Researcher: Which surface of the target does this nanobody cover? The target is the bacterial large ribosomal subunit protein uL23.

Target sequence: MRISNIINRPIVTEKSTNLTKEGKFTFDVNRSASKGAIANDINRIYGVDVVDVRTYIMPGKQRRVSRTSRETARKLWKKAVVKLKEGQTIDMFGQG

Starting nanobody: EVQLVESGGGVVQPGRSLRLSCAASGYNFILHTMHWVRQAPGKGLEWIGSIAFVGKTNYNPSLKSLVTISRDDSTNTLYLQMNSLRAEDTAIYYCARGRGGIGIPGDLSNFDWWGKGTLVTVSS

Computed backbone of the complex, before any changes:
Amino acid sequence: MRISNIINRPIVTEKSTNLTKEGKFTFDVNRSASKGAIANDINRIYGVDVVDVRTYIMPGKQRRVSRTSRETARKLWKKAVVKLKEGQTIDMFGQG
Amino acid sequence: EVQLVESGGGVVQPGRSLRLSCAASGYNFILHTMHWVRQAPGKGLEWIGSIAFVGKTNYNPSLKSLVTISRDDSTNTLYLQMNSLRAEDTAIYYCARGRGGIGIPGDLSNFDWWGKGTLVTVSS
């Protein structure tokens, strides 16, 4: 199993784009993933050295659609912000 | 194992359009910048453009008006649309996966995997 089940997709917002200037990169990750597993997969995928991982449980957007029955559970998702070793980057914008 | 397989090449008349495809497998396609590169007979490699895993495209300025790069992350497929083809567009067209991170100094390639290429011949 060489495909990562941990890193789902990059998160691209004005804030996450600005964080790249500080060597920080933002991803949607598997909710059950540990910080260590996240770091390992980022290191493997991009050939970089992650020095810090912070995670946040975020509320989902999908909920009741036109129906107000009691309980459309919100889908929680996990955001990870990884910091790379000084001088390293991930080419998120295709500059290379 | 990573595989990149280009298709859609062939003989096409000048002035026509052509869409090339690159089927990717063996890695998380959505997490990588993808590139198109071509090599005309007897010439060096010419970068066509890229599409970042965040969706931004960049193009070789000399080709920008003639090409469009897109990707479909649900089917792991990279596309190159070429319009108004001319004889000078005859080349082997490659898709390539971007390296992604800061590489070792002295590495002249920004790419860590290449497809086999697909030949496009523009001839009347």

Modeller: It covers a loop-rich patch formed by the target's N-terminal stretch, the helix end around Y46 and the C-terminal tail. Structures and outcomes alike are computed, not measured, with each effect coming from a comparison of predicted interfaces. Numbering is sequential along each chain, not by an antibody scheme.

Researcher: What does F53H do in the binder's CDR2?

Modeller: It is expected to reduce affinity sharply. F53 lies against target P10, Y46, I90, D91 and M92, whereas the histidine variant cannot be placed reliably. A smaller, more polar ring probably suits this largely hydrophobic patch poorly.

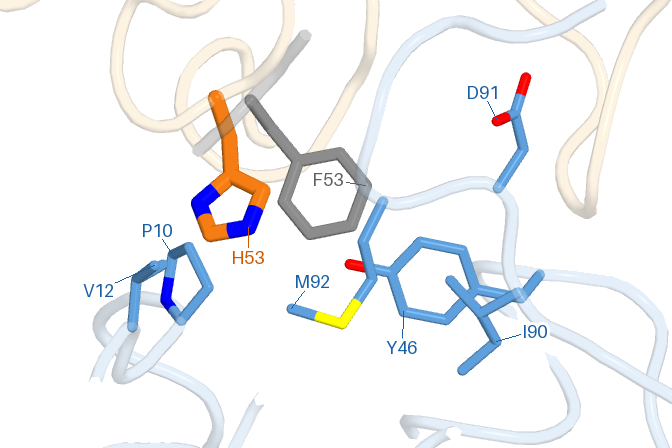
F53H overlaid on the earlier pose near target Y46 and M92, with the old side chain gray, the new orange and target residues blue. Dashes in these pictures mark polar contacts in a single prediction; the text goes by what most predictions agree on, which may be fewer bonds.

Researcher: And G100L, in CDR3?

Modeller: That is a much poorer predicted binder. G100 shares a backbone hydrogen bond with target D91. With leucine the docking becomes uncertain, leaving the cause unclear.

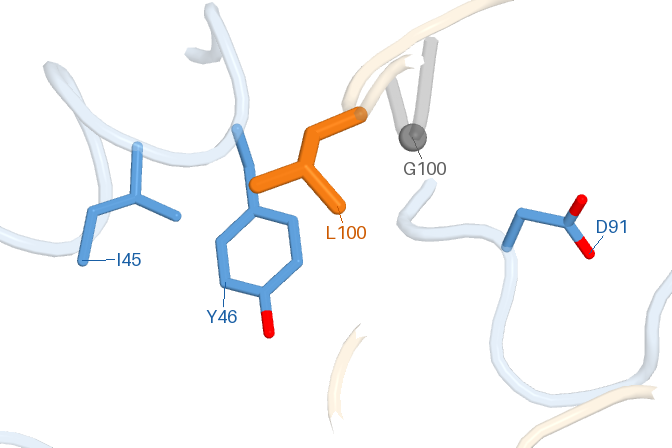
G100L beside target I45, Y46 and D91.

Researcher: What about F53R with N58Y, both in CDR2?

Modeller: The pair is predicted to bind more weakly, with no dependable pose. It replaces both the buried ring and an asparagine that hydrogen-bonds to the backbone of target F93 and G94, so either mutation could be responsible.

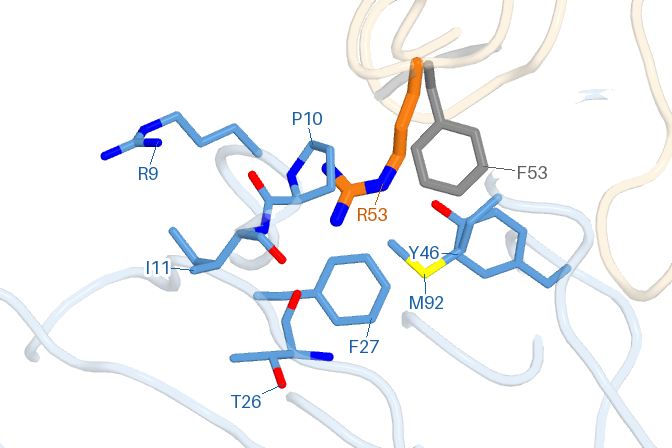
F53R overlaid on the earlier pose near target R9, P10 and Y46.

Researcher: How does F53K fare alone?

Modeller: A far weaker binder is expected, again without a trustworthy placement. Lysine would put a charge where phenylalanine meets nonpolar surface, which is probably costly.

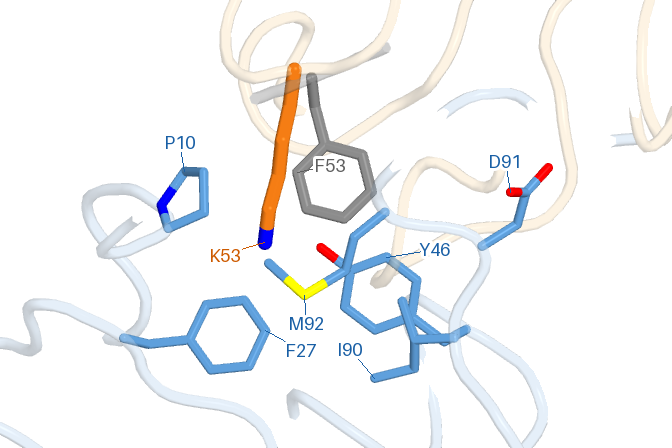
F53K overlaid on the earlier pose near target P10, Y46 and I90.

Researcher: Suppose G26I in CDR1 is combined with K56T in CDR2.

Modeller: That is expected to reduce affinity greatly. G26 only grazes target I3, as K56 does target F93. These light contacts do not explain the drop, and the variant's own pose is uncertain.

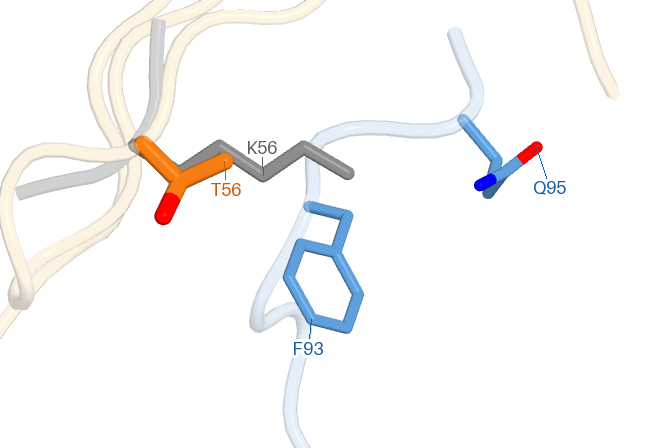
K56T beside target F93 and Q95.

Researcher: What happens with A52G, in CDR2?

Modeller: It is predicted to bind more tightly and becomes the incumbent, the design that further mutations build on. Alanine rests on target F93, while glycine just brushes M92 and F93. However, binder F53 trades its D91 contact for a backbone hydrogen bond with target M92, and binder H35 reaches target G94. Removing the methyl may let the tail settle better.

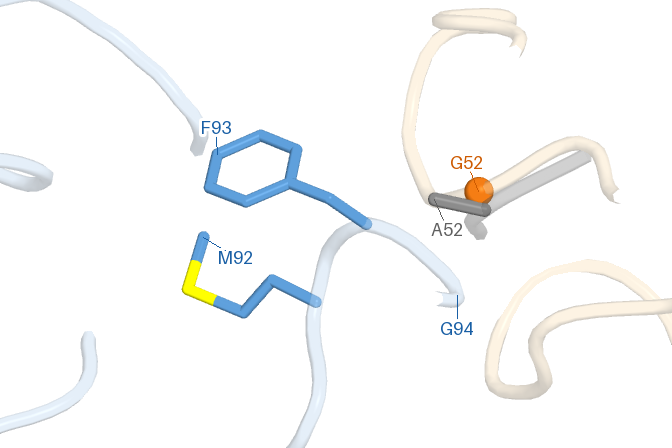
A52G beside target M92, F93 and G94.

Researcher: And G52L together with H35L in CDR1?

Modeller: This is a poorer predicted binder than the incumbent. L52 meets target M92, but L35 loses histidine's contact with G94 and the pose moves. Binder T33 and S50 also lose contacts with target G94, and framework W47 with G96. The pair seems to unseat the tail's tip.

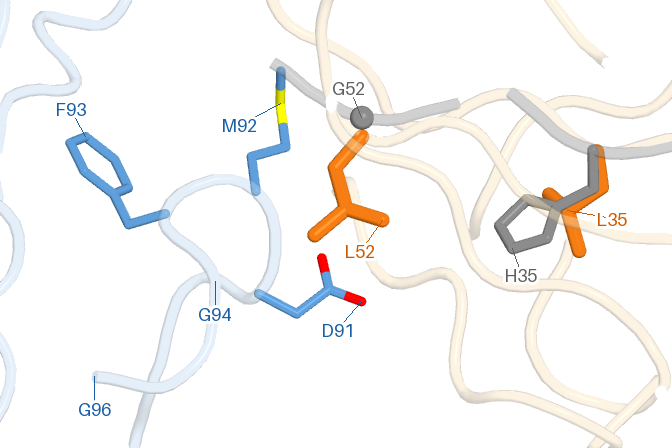
G52L and H35L near target M92, G94 and G96.

Researcher: What does H32F do in CDR1?

Modeller: It is expected to reduce affinity. Phenylalanine presses against target I45, which histidine hardly reaches, so the contacts do not account for the loss.

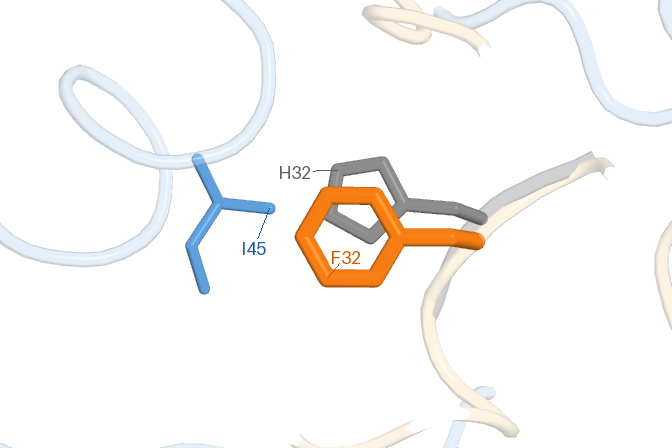
H32F beside target I45.

Researcher: How about G101Q, in CDR3?

Modeller: The variant is expected to be a stronger binder, and the mutation is kept. Glycine makes a backbone hydrogen bond with target Y46. Glutamine bonds to the backbone of both Y46 and G47 and lies against V48. Its long, amide-tipped side chain seems well suited to the backbone groups available where a helix ends.

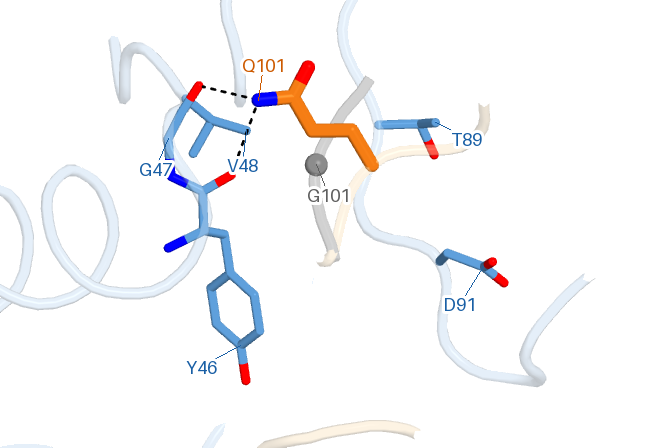
G101Q beside target Y46, G47 and V48.

Researcher: And I30W, in CDR1?

Modeller: It is predicted to bind much more weakly. Isoleucine's packing against target R9 gives way to a hydrogen bond with the N8 backbone, and binder N28 moves from target I7 to I3 and S4. The bulky ring may displace the loop.

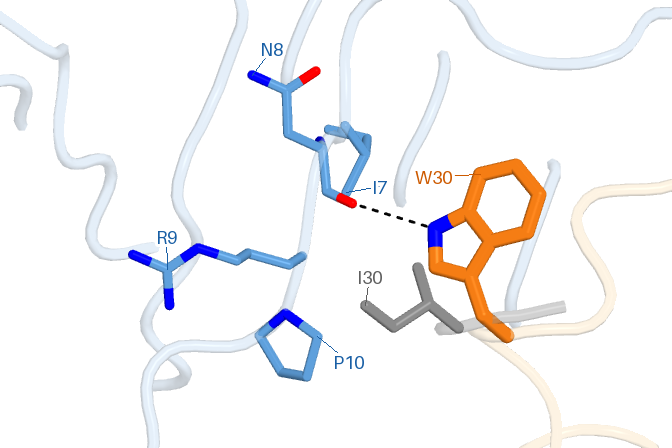
I30W beside target I7, N8 and R9.

Researcher: What comes of K56Y?

Modeller: A much poorer predicted binder. In the incumbent, K56 leans on target F93, while the tyrosine variant has no reliable pose. A flexible, charged chain may fit beside that aromatic ring better than a second ring does.

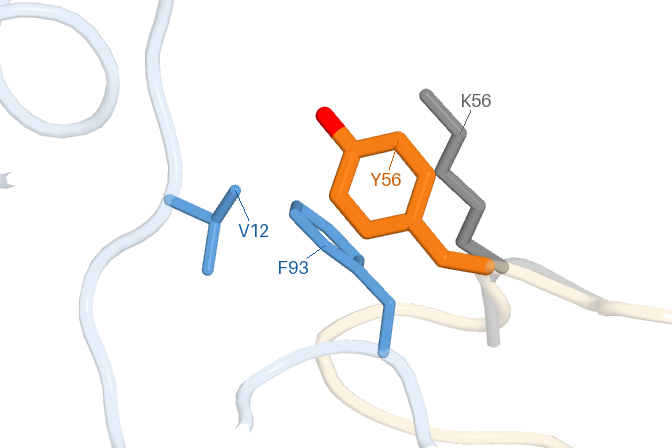
K56Y overlaid on the earlier pose near target V12 and F93.

Researcher: And G103Y, in CDR3?

Modeller: That is expected to be a weaker binder. Glycine skims target Q95, tyrosine finds no lasting partner, and binder Q101 loses its hydrogen bond to target Y46. The substitution may alter the loop's shape.

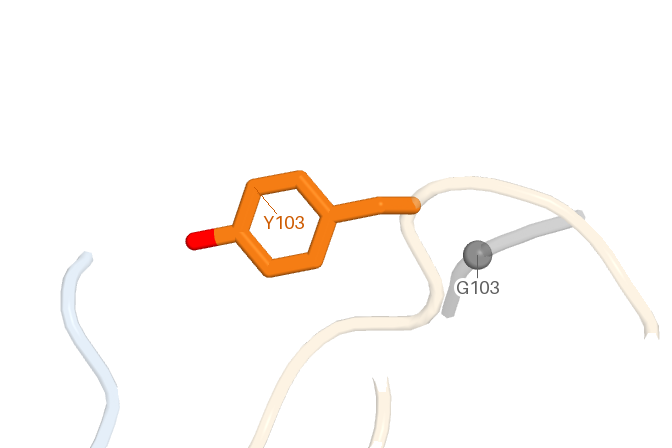
Close-up of G103Y in the binder.

Researcher: What about S50N in CDR2 with I102S in CDR3?

Modeller: Together they are expected to reduce affinity substantially. N50 keeps serine's hydrogen bond and packing with target G94, but S102 scarcely reaches T89 and D91, which isoleucine covers. Binder T33 and H35 also lose target G94, and W47 loses G96. The tail appears less well held, though the mutations' effects cannot be separated.

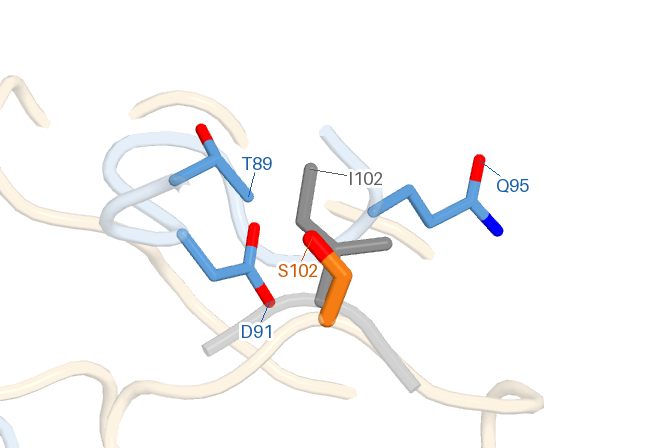
I102S beside target T89, D91 and Q95.

Researcher: How does V54F do in CDR2?

Modeller: It is predicted to bind far more weakly. Valine sits against target V12, and phenylalanine touches P10 as well. The extra contact does not explain the result, although the ring may be too bulky here.

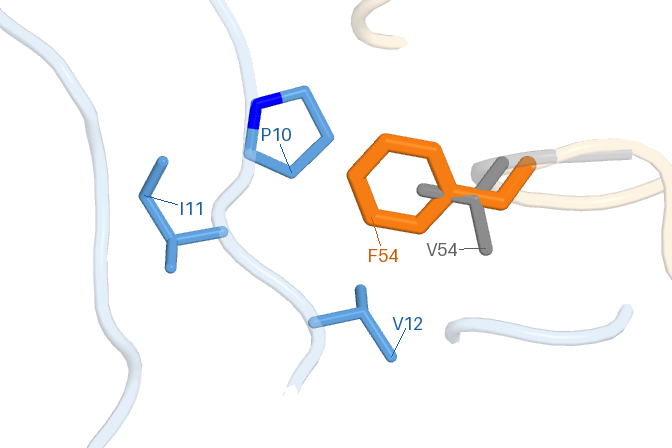
V54F beside target P10, I11 and V12.

Researcher: And T33S, in CDR1?

Modeller: The variant is expected to be a much weaker binder. Threonine nestles against target M92 and G94, whereas serine only brushes D91 and G94, and binder W47 loses target G96. Threonine's methyl probably helps support the tail.

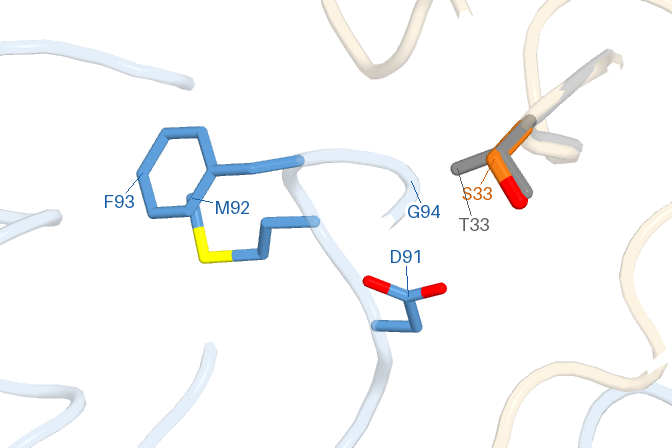
T33S beside target D91, M92 and G94.

Researcher: What about T33V with I102N?

Modeller: The pair is expected to enhance affinity greatly, and both mutations join the incumbent. V33 extends threonine's packing to the whole target stretch from D91 to G94, while N102 keeps isoleucine's contacts with T89 and D91. Binder N28 shifts from target I7 to I3 and S4, and binder H35 releases G94. Valine keeps threonine's shape but is wholly nonpolar, which may help, though neither mutation is isolated.

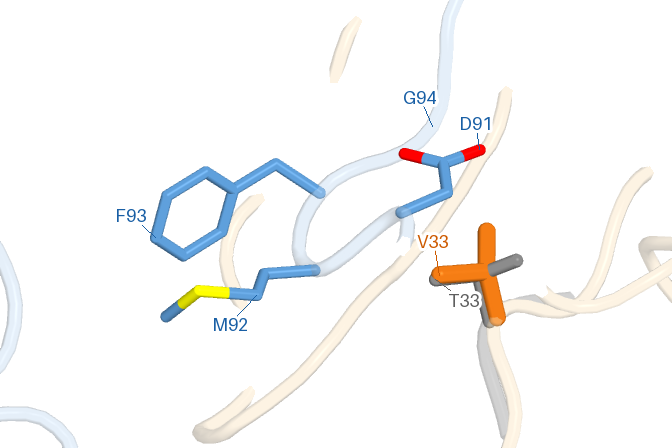
T33V beside target D91, M92, F93 and G94.

Researcher: What does G100M do?

Modeller: It is predicted to bind about as tightly, so the incumbent stays. Methionine retains the backbone bond with target D91 and adds packing on Y46. Binder V33 and N102 lose target D91, however, and Q101 loses V48, perhaps cancelling the gain.

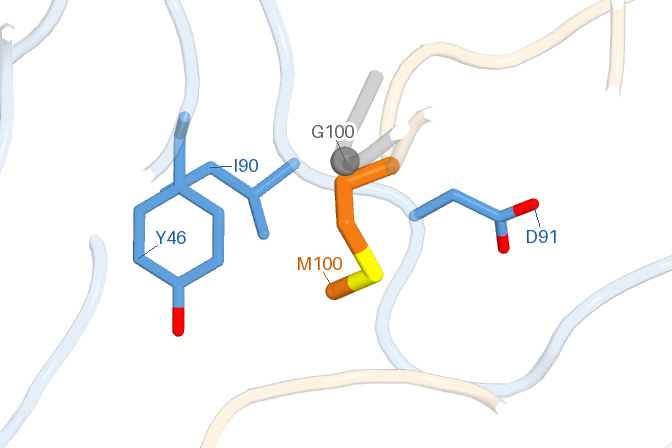
G100M beside target Y46, I90 and D91.

Researcher: And V33L?

Modeller: That gives a far poorer predicted binder. Valine's broad packing dwindles to glancing contact with target D91 and M92, and the nanobody repositions. Binder N28 swaps target I3 and S4 for backbone bonds to I7 and N8, while binder G103 bonds to D91. Leucine is probably too long for this spot.

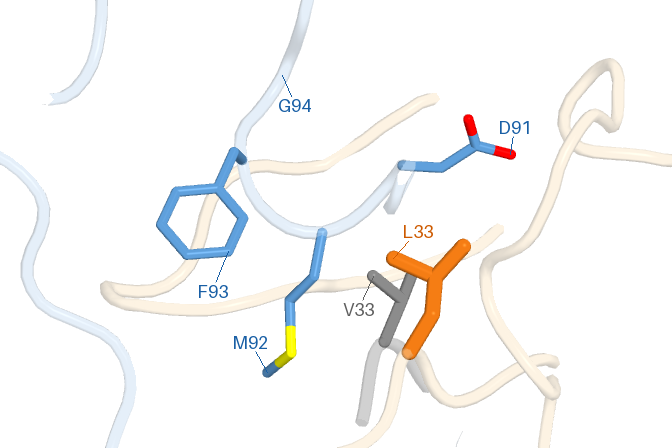
V33L beside target D91, M92, F93 and G94.

Researcher: Which design ranks highest overall?

Modeller: The one carrying T33V, A52G, G101Q and I102N. It is a far better predicted binder than the start, with a confidently modelled interface.

Final sequence: EVQLVESGGGVVQPGRSLRLSCAASGYNFILHVMHWVRQAPGKGLEWIGSIGFVGKTNYNPSLKSLVTISRDDSTNTLYLQMNSLRAEDTAIYYCARGRGQNGIPGDLSNFDWWGKGTLVTVSS

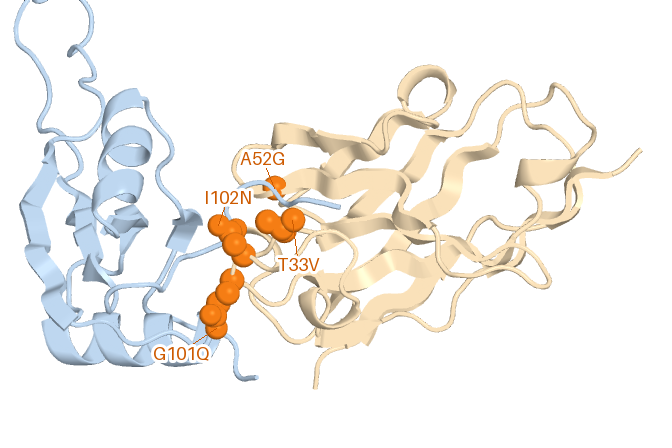
The final complex, with the target pale blue, the binder pale orange and side chains that differ from the start as orange spheres.

Researcher: So what does this target want from a binder?

Modeller: The predictions favor a hydrophobic core surrounded by hydrogen bonds to the target's backbone. Binder F53 covers target P10, V12, Y46, I90 and M92, and binder L31 covers I7, R9 and F27. Beside the tail they favor a compact, beta-branched residue at binder position 33, with valine ranking best alongside N102, and glycine at 52. Binder Q101 bonds to the helix end and N28 to the N-terminal stretch, while S50, N58 and the backbones of G100 and G106 bond along the tail, whose tip rests on binder W47.

They disfavor polar or charged replacements for F53, serine or leucine at 33, and leucine at 100, although methionine is tolerated there. The large aromatics tried at 30, 32, 54, 56 and 103 all lower predicted affinity, even where they add contact.